Student: The target is a ubiquitin-like domain-containing protein from Schistosoma rodhaini: MQLTVKPLTRAEKVVQVNDNAYVSDLLSAVKCAFDIDPEYQRLVFKGCPLLDKDKPLLNYGIKDGDRLTLLTKITPQRSDFESLLRKYLAEKLPEVNPDFVVSKFLQANTGENALEIRGK

The starting design is a 92-residue minibinder: SPEMKAIIPVLIGLFKVLRKLWLNPNGVDKEEVIRRLKRIKRDLTDLIENRVKSERLKRLLRDIIKFIKRLIRAVKEGDPEEIIELILDFLS

Structure prediction before any mutation:
Amino acid sequence: MQLTVKPLTRAEKVVQVNDNAYVSDLLSAVKCAFDIDPEYQRLVFKGCPLLDKDKPLLNYGIKDGDRLTLLTKITPQRSDFESLLRKYLAEKLPEVNPDFVVSKFLQANTGENALEIRGK
Amino acid sequence: SPEMKAIIPVLIGLFKVLRKLWLNPNGVDKEEVIRRLKRIKRDLTDLIENRVKSERLKRLLRDIIKFIKRLIRAVKEGDPEEIIELILDFLS
């Protein structure tokens, strides 16, 4: 059966799955179509999230030609960026404490307020 | 050190821009990002000429300037994969 999958911010795509497919099979088809790993996918059908990967799509009442919303979790790239930044600072600027730089970087204040604090 | 006190604020400004690009390379205001990167590049140049004496730190800042030039081009072209790859390569 063909299902239309629509992300919030990207163009929709039609995916092909077996009529007796499981939620896990749909997550794999969406990975192929959108290049999003299944662990970051959240599929919603008529307001019902598809939480059980081991259930058939038929158990949710999904039929050929139906539409699903794809919500994506923001990837944990933010935590990856902080780890990369700490490594960079440790290698290139061993004179500073990376935790101090990262804490200044994460402050809610903009560079103007940061400059005032730092000038002391 | 006085050199580090001058360098750190400029680098924090850079890291904030890099995080913004890392999290959402397609959704940033390109003109704002390019303007901020150009200002950072000018500030790094001023540090090299007027504030930094260590040759190691000068080389580091010159390498950062080279990276910023490549990043500005990638932002102008709107290539999100190149943007992420440049940042990853720079931090690795």

How does it sit?

Tutor: Mainly through its first helix. Binder F15 nestles among target L85, Y88, L89, V101 and F105, while L18 and W22 meet target F81. Binder helices 3 and 4 add flanking contacts. Every structure and binding verdict here is a prediction from modelling, not a measurement.

Student: Take F to K at position 15, in that hydrophobic cluster, with S to D at position 92, which grazes target L84 and E91. What is the predicted consequence?

Tutor: Decline. No reliable pose emerges. Burying a charge among nonpolar side chains is probably costly, though the second mutation may contribute.

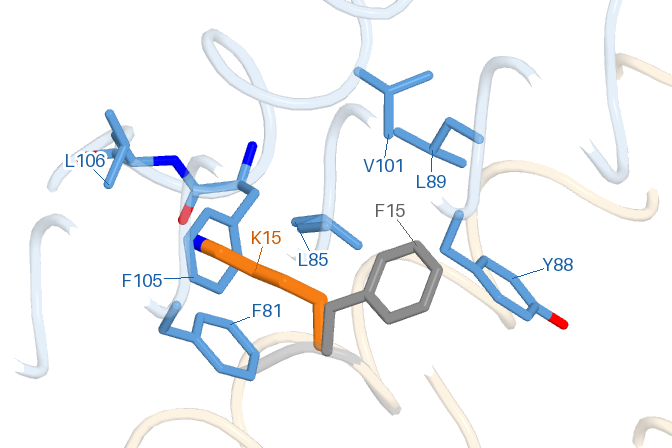
F to K at position 15 near target L85, Y88 and F105, with the old side chain gray, the new orange and target residues blue. Each close-up shows one of several predicted models, with close polar atoms joined by dashes; the description keeps to bonds found in a majority of the models.

Student: Do A to Q at position 6 and D to Y at position 29, both lacking steady target contacts, improve on the current lead?

Tutor: No, predicted binding is on par. Neither replacement engages the target.

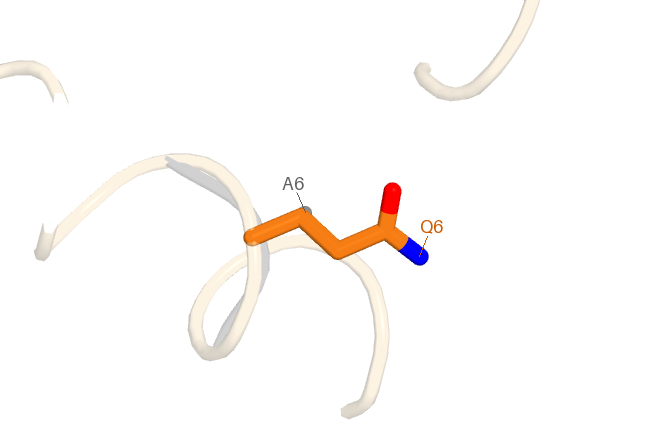
A to Q at position 6, with no target residue nearby.

Student: Consider R to S at position 19, L to V at position 23 and D to Y at position 29. R19 touches target R78, F81 and F105, and L23 touches R78. How does the bound state respond?

Tutor: It is predicted to be about as stable. S19 keeps both aromatic contacts, V23 brushes target P76, and Y29 stays free. Relief from like-charge repulsion with R78 may offset lost packing.

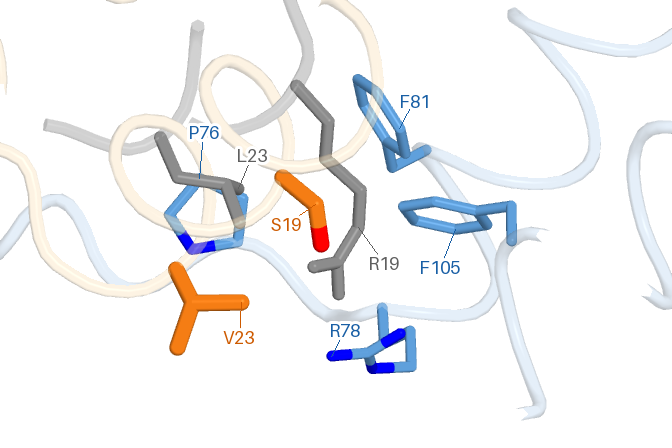
R to S at position 19 and L to V at position 23, near target P76, R78, F81 and F105.

Student: Does L to V at position 23 help or hurt alongside P to A at position 9 and E to Q at position 85, two sites without steady contacts?

Tutor: Neither, in the prediction. V23 only skims target R78 and the others stay unengaged, so leucine's packing seems dispensable.

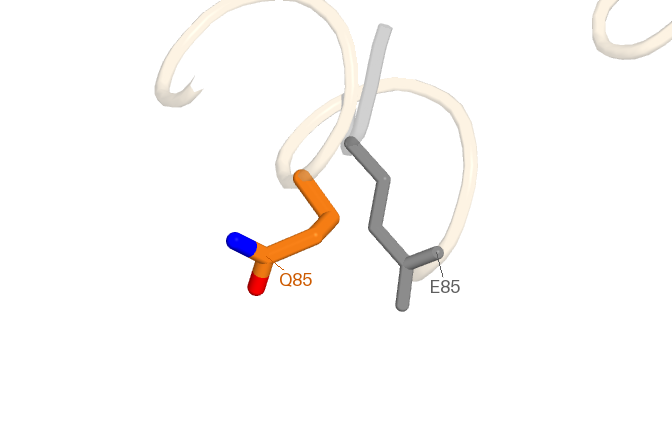
E to Q at position 85, with no target residue nearby.

Student: What is the forecast for V to T at position 17 with D to Y at position 29, both off the interface?

Tutor: Unchanged. Neither new side chain finds a partner.

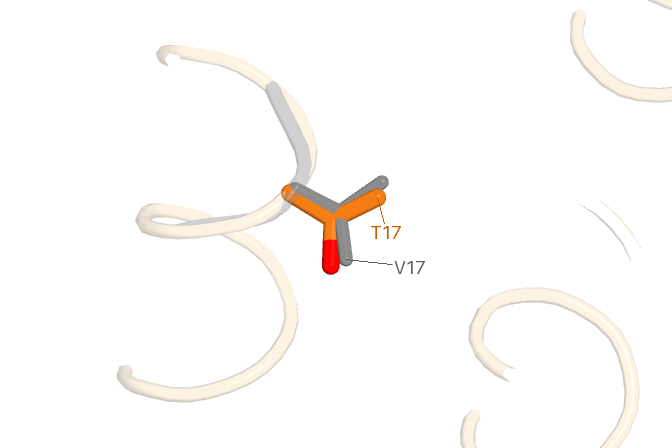
V to T at position 17, with no target residue nearby.

Student: Does P to Y at the noncontacting position 9, with R to I at position 19 beside target R78, beat the current lead?

Tutor: No, it is computed to be level. I19 retains arginine's packing partners without the charge. The pose shifts: binder E85 pairs with target R42 and L88 meets target L71, but F15 loses target Y88. These changes may cancel.

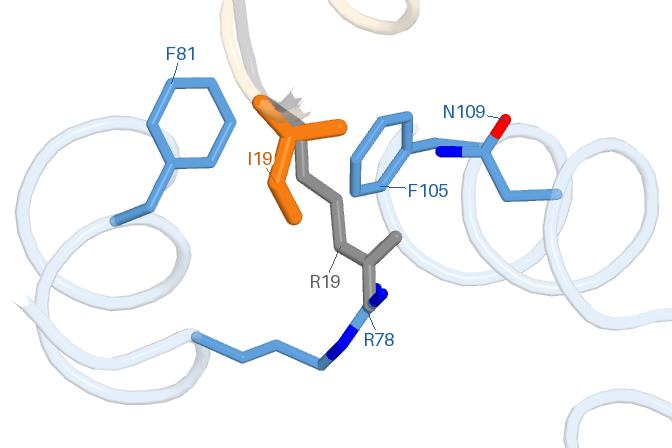
R to I at position 19, near target R78, F81 and F105.

Student: Now F to E at position 15, in the cluster, with R to W at position 56. R56 forms a salt bridge with target E95 and a hydrogen bond to K92's backbone. What happens to the bound state?

Tutor: It is predicted to be destabilised, with no dependable pose. Glutamate likely suits the oily cluster poorly, and tryptophan cannot form that salt bridge.

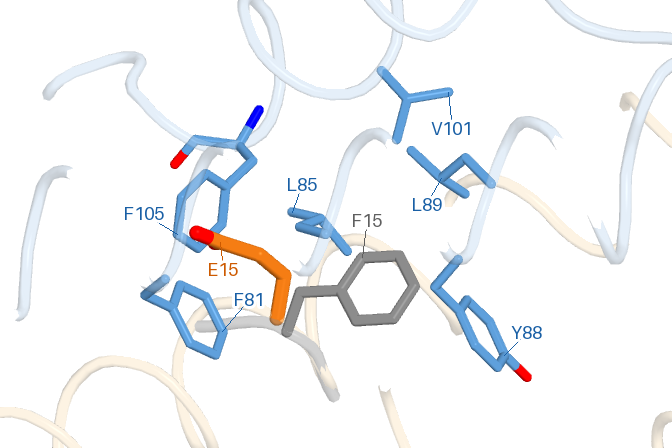
F to E at position 15, near target L85, Y88, L89 and F105.

Student: Take M to K at position 4, F to M at position 15 and L to F at position 60. M4 and L60 touch target L93, and L60 also touches K92. Do they help or hurt?

Tutor: They hurt predicted binding, leaving the pose uncertain. Methionine is nonpolar but may not replace a broad ring, although any of the three could be responsible.

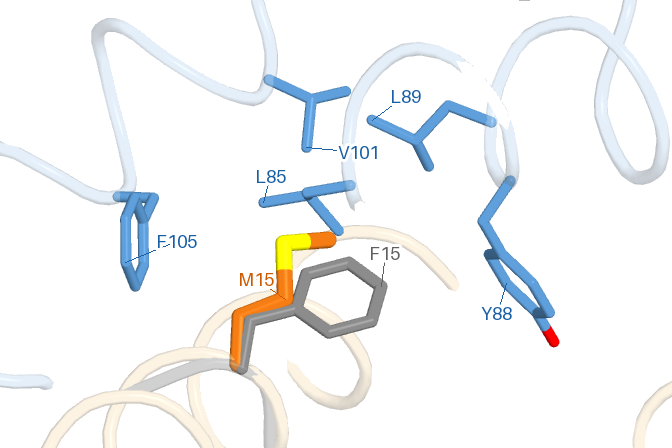
F to M at position 15, near target L85, Y88, L89 and F105.

Student: At three sites whose contacts we know, what is the prediction for F to A at position 15, R to K at position 56 and S to A at position 92?

Tutor: Decline, again without a trustworthy pose. Alanine probably leaves a cavity at 15. Every variant lacking F15 falls back, which implicates it, though none isolates it.

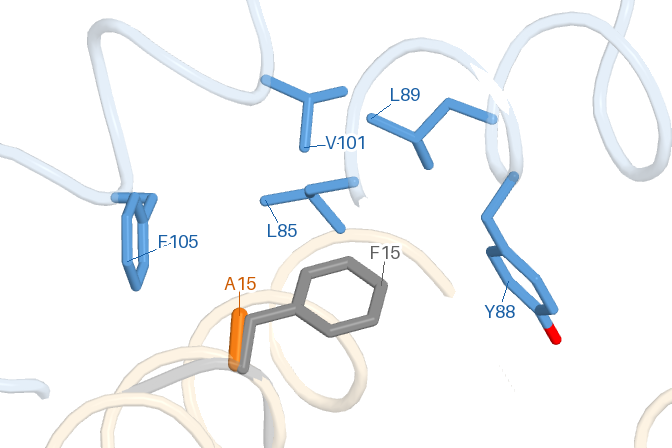
F to A at position 15, near target L85, Y88, L89 and F105.

Student: I12 rests on target K104, and K16 on target F105. Are I to M at position 12 and K to A at position 16 an improvement?

Tutor: No, they are modelled as comparable. M12 adds target F105, while A16 only grazes F105 and N109, perhaps an even trade.

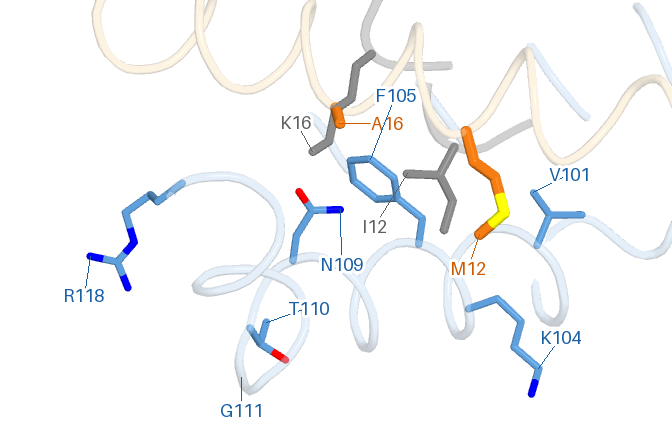
I to M at position 12 and K to A at position 16, near target K104, F105 and N109.

Student: How do P to S at the noncontacting position 9 and L to V at position 23, against target R78, affect the bound state?

Tutor: Its predicted stability is essentially unaltered. S9 stays free and V23 brushes R78, so both sites look tolerant.

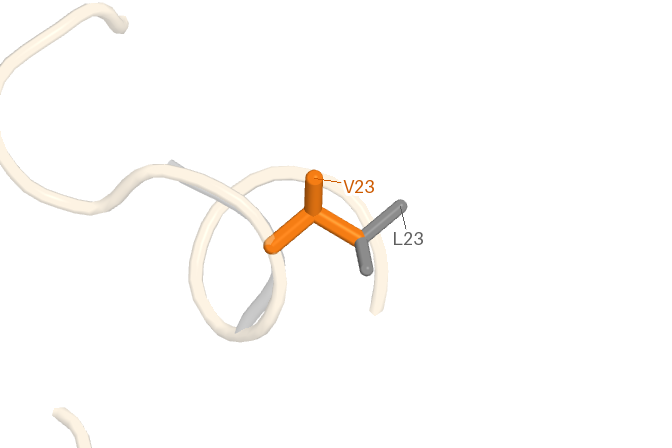
L to V at position 23, with no target residue nearby.

Student: Combine K to V at position 16, on target F105, with L to V at position 23 and D to Y at position 29. Help or hurt?

Tutor: They help predicted binding greatly, and this becomes the current lead. V16 packs against target F105, A108 and E112, while binder K20 and R36 gain salt bridges to E112. V23 has no steady contact and Y29 grazes target E116. Those two were neutral in earlier combinations, so valine is the likeliest cause at 16, perhaps fitting more snugly than long lysine or tiny alanine.

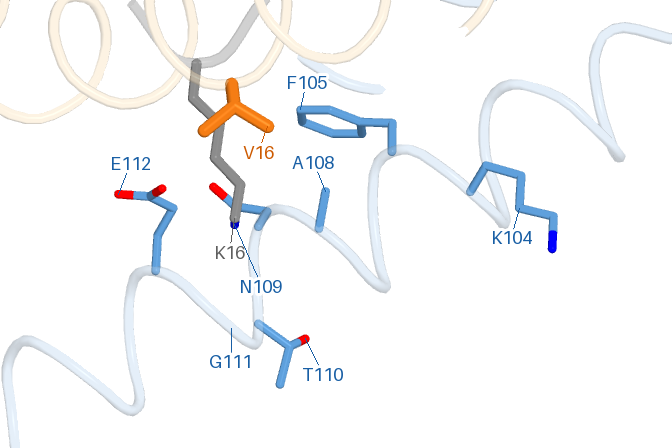
K to V at position 16, near target F105, A108 and E112.

Student: From there, try V to R at position 16, Y to D at position 29 and P to A at position 80. V16 and Y29 have those contacts, and P80 has none. The prediction in brief?

Tutor: A steep decline. R16 hydrogen-bonds to target K104's backbone and keeps F105 and A108, but no longer packs on E112. D29 and A80 are unengaged, the pose shifts, and binder M4 loses target E95. A long, charged side chain plausibly fits poorly at 16.

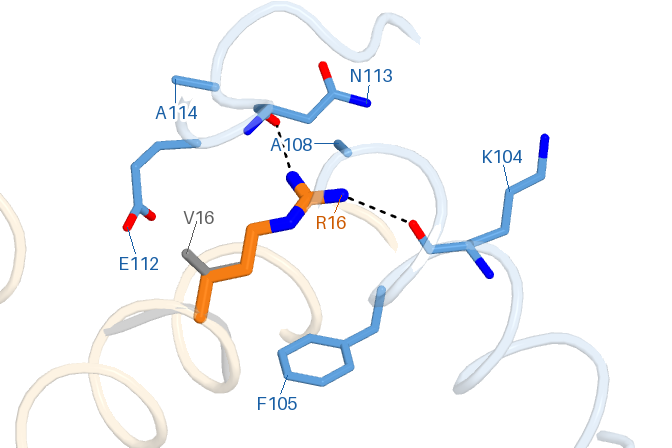
V to R at position 16, near target K104, F105, A108 and E112.

Student: Consider R to Q at position 19, E to V at position 85 and F to W at position 90. R19 touches target F81 and F105, E85 nothing steadily, and F90 target Y88. Is that an improvement?

Tutor: No, the prediction is on par. W90 keeps Y88 and V85 stays free. Binder Q19, V16 and K20 gain target N109, but K20 loses its E112 salt bridge, possibly balancing the gain.

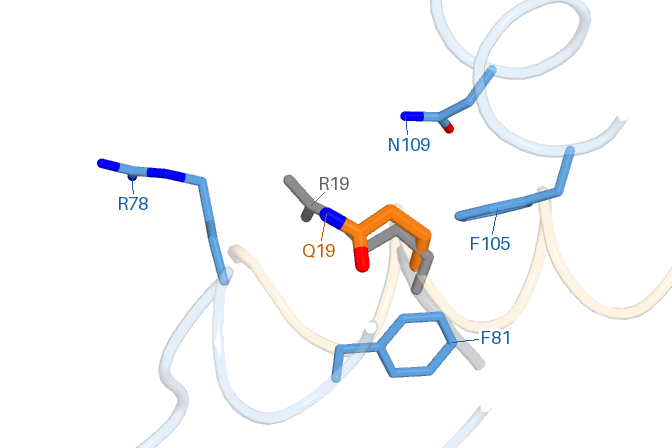
R to Q at position 19, near target F81, F105 and N109.

Student: R36 pairs with target E112, and I87 grazes target F81. What do R to N at position 36 and I to D at position 87 do to the bound state?

Tutor: They are predicted to destabilise it. Both contacts disappear and the pose shifts. The missing salt bridge, a new charge at a hydrophobic site, or both could explain it.

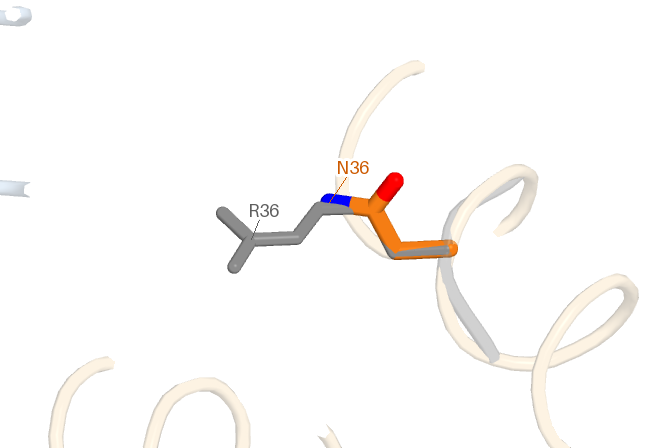
R to N at position 36, with no target residue nearby.

Student: Y29 and L88 lightly touch target E116 and L84, respectively. Do Y to D at position 29 and L to N at position 88 help or hurt?

Tutor: Neither, by prediction. D29 disengages, N88 still skims L84, and V16 loses target E112. So neither tyrosine nor that single contact seems to explain the earlier large gain.

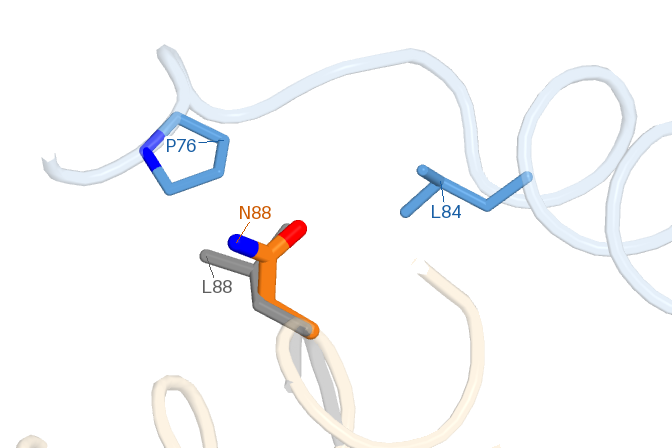
L to N at position 88, near target P76 and L84.

Student: Take R to S at position 19, on target F81 and F105, with W to F at position 22, on target F81 and L84. Your prediction?

Tutor: Improvement, making this the current lead. Both keep those partners, and F22 adds target L8. The pose shifts: V16 gains target N109, while K20 trades its E112 salt bridge for contacts with N109's backbone and L115. Smaller side chains may allow closer seating. Serine was neutral in an earlier combination, hinting at phenylalanine, but neither is isolated.

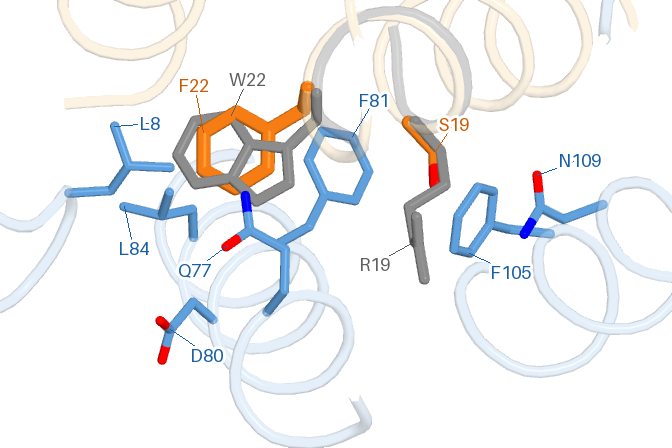
W to F at position 22 and R to S at position 19, near target L8, F81, L84 and F105.

Student: P80 now touches target G47, and I84 target L71. Do P to N at position 80 and I to V at position 84 improve things?

Tutor: No, predicted binding stays level. Both contacts vanish, suggesting they contribute little.

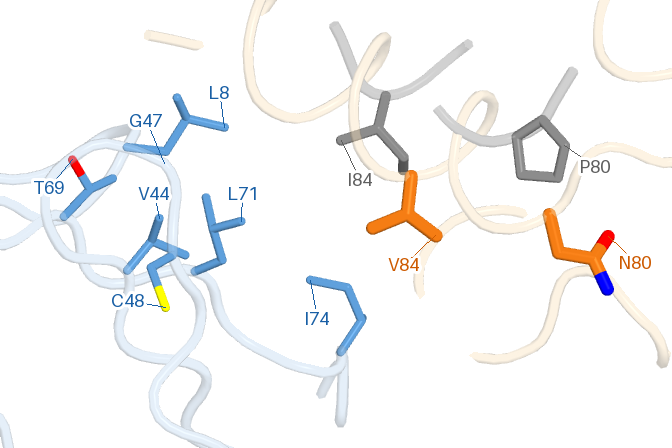
I to V at position 84 and P to N at position 80, near target G47 and L71.

Student: Which design comes out best?

Tutor: The one carrying V16, S19, F22, V23 and Y29, with a confidently modelled interface and far better predicted binding than the start: SPEMKAIIPVLIGLFVVLSKLFVNPNGVYKEEVIRRLKRIKRDLTDLIENRVKSERLKRLLRDIIKFIKRLIRAVKEGDPEEIIELILDFLS

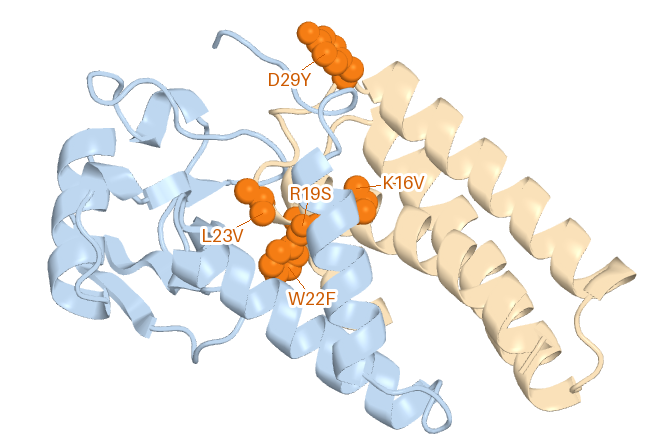
The final complex, with the target pale blue, the binder pale orange and side chains differing from the start as orange spheres.

Student: What does this target want from a binder?

Tutor: The predictions favor a hydrophobic face on binder helix 1: phenylalanine at 15 against target L85, Y88, L89 and F105, compact valine at 16 against F105 and A108, and phenylalanine at 22 against L8, F81 and L84, paired with serine at 19. Binder L18, F90 and L91 extend the nonpolar surface. Around it, positive K20, R36 and R56 meet target E116, E112 and E95, though their individual worth is untested. Positions 9, 19, 23 and 29 look tolerant. The predictions argue against replacing F15, placing long positive side chains at 16, or giving up R36 while putting a charge at 87.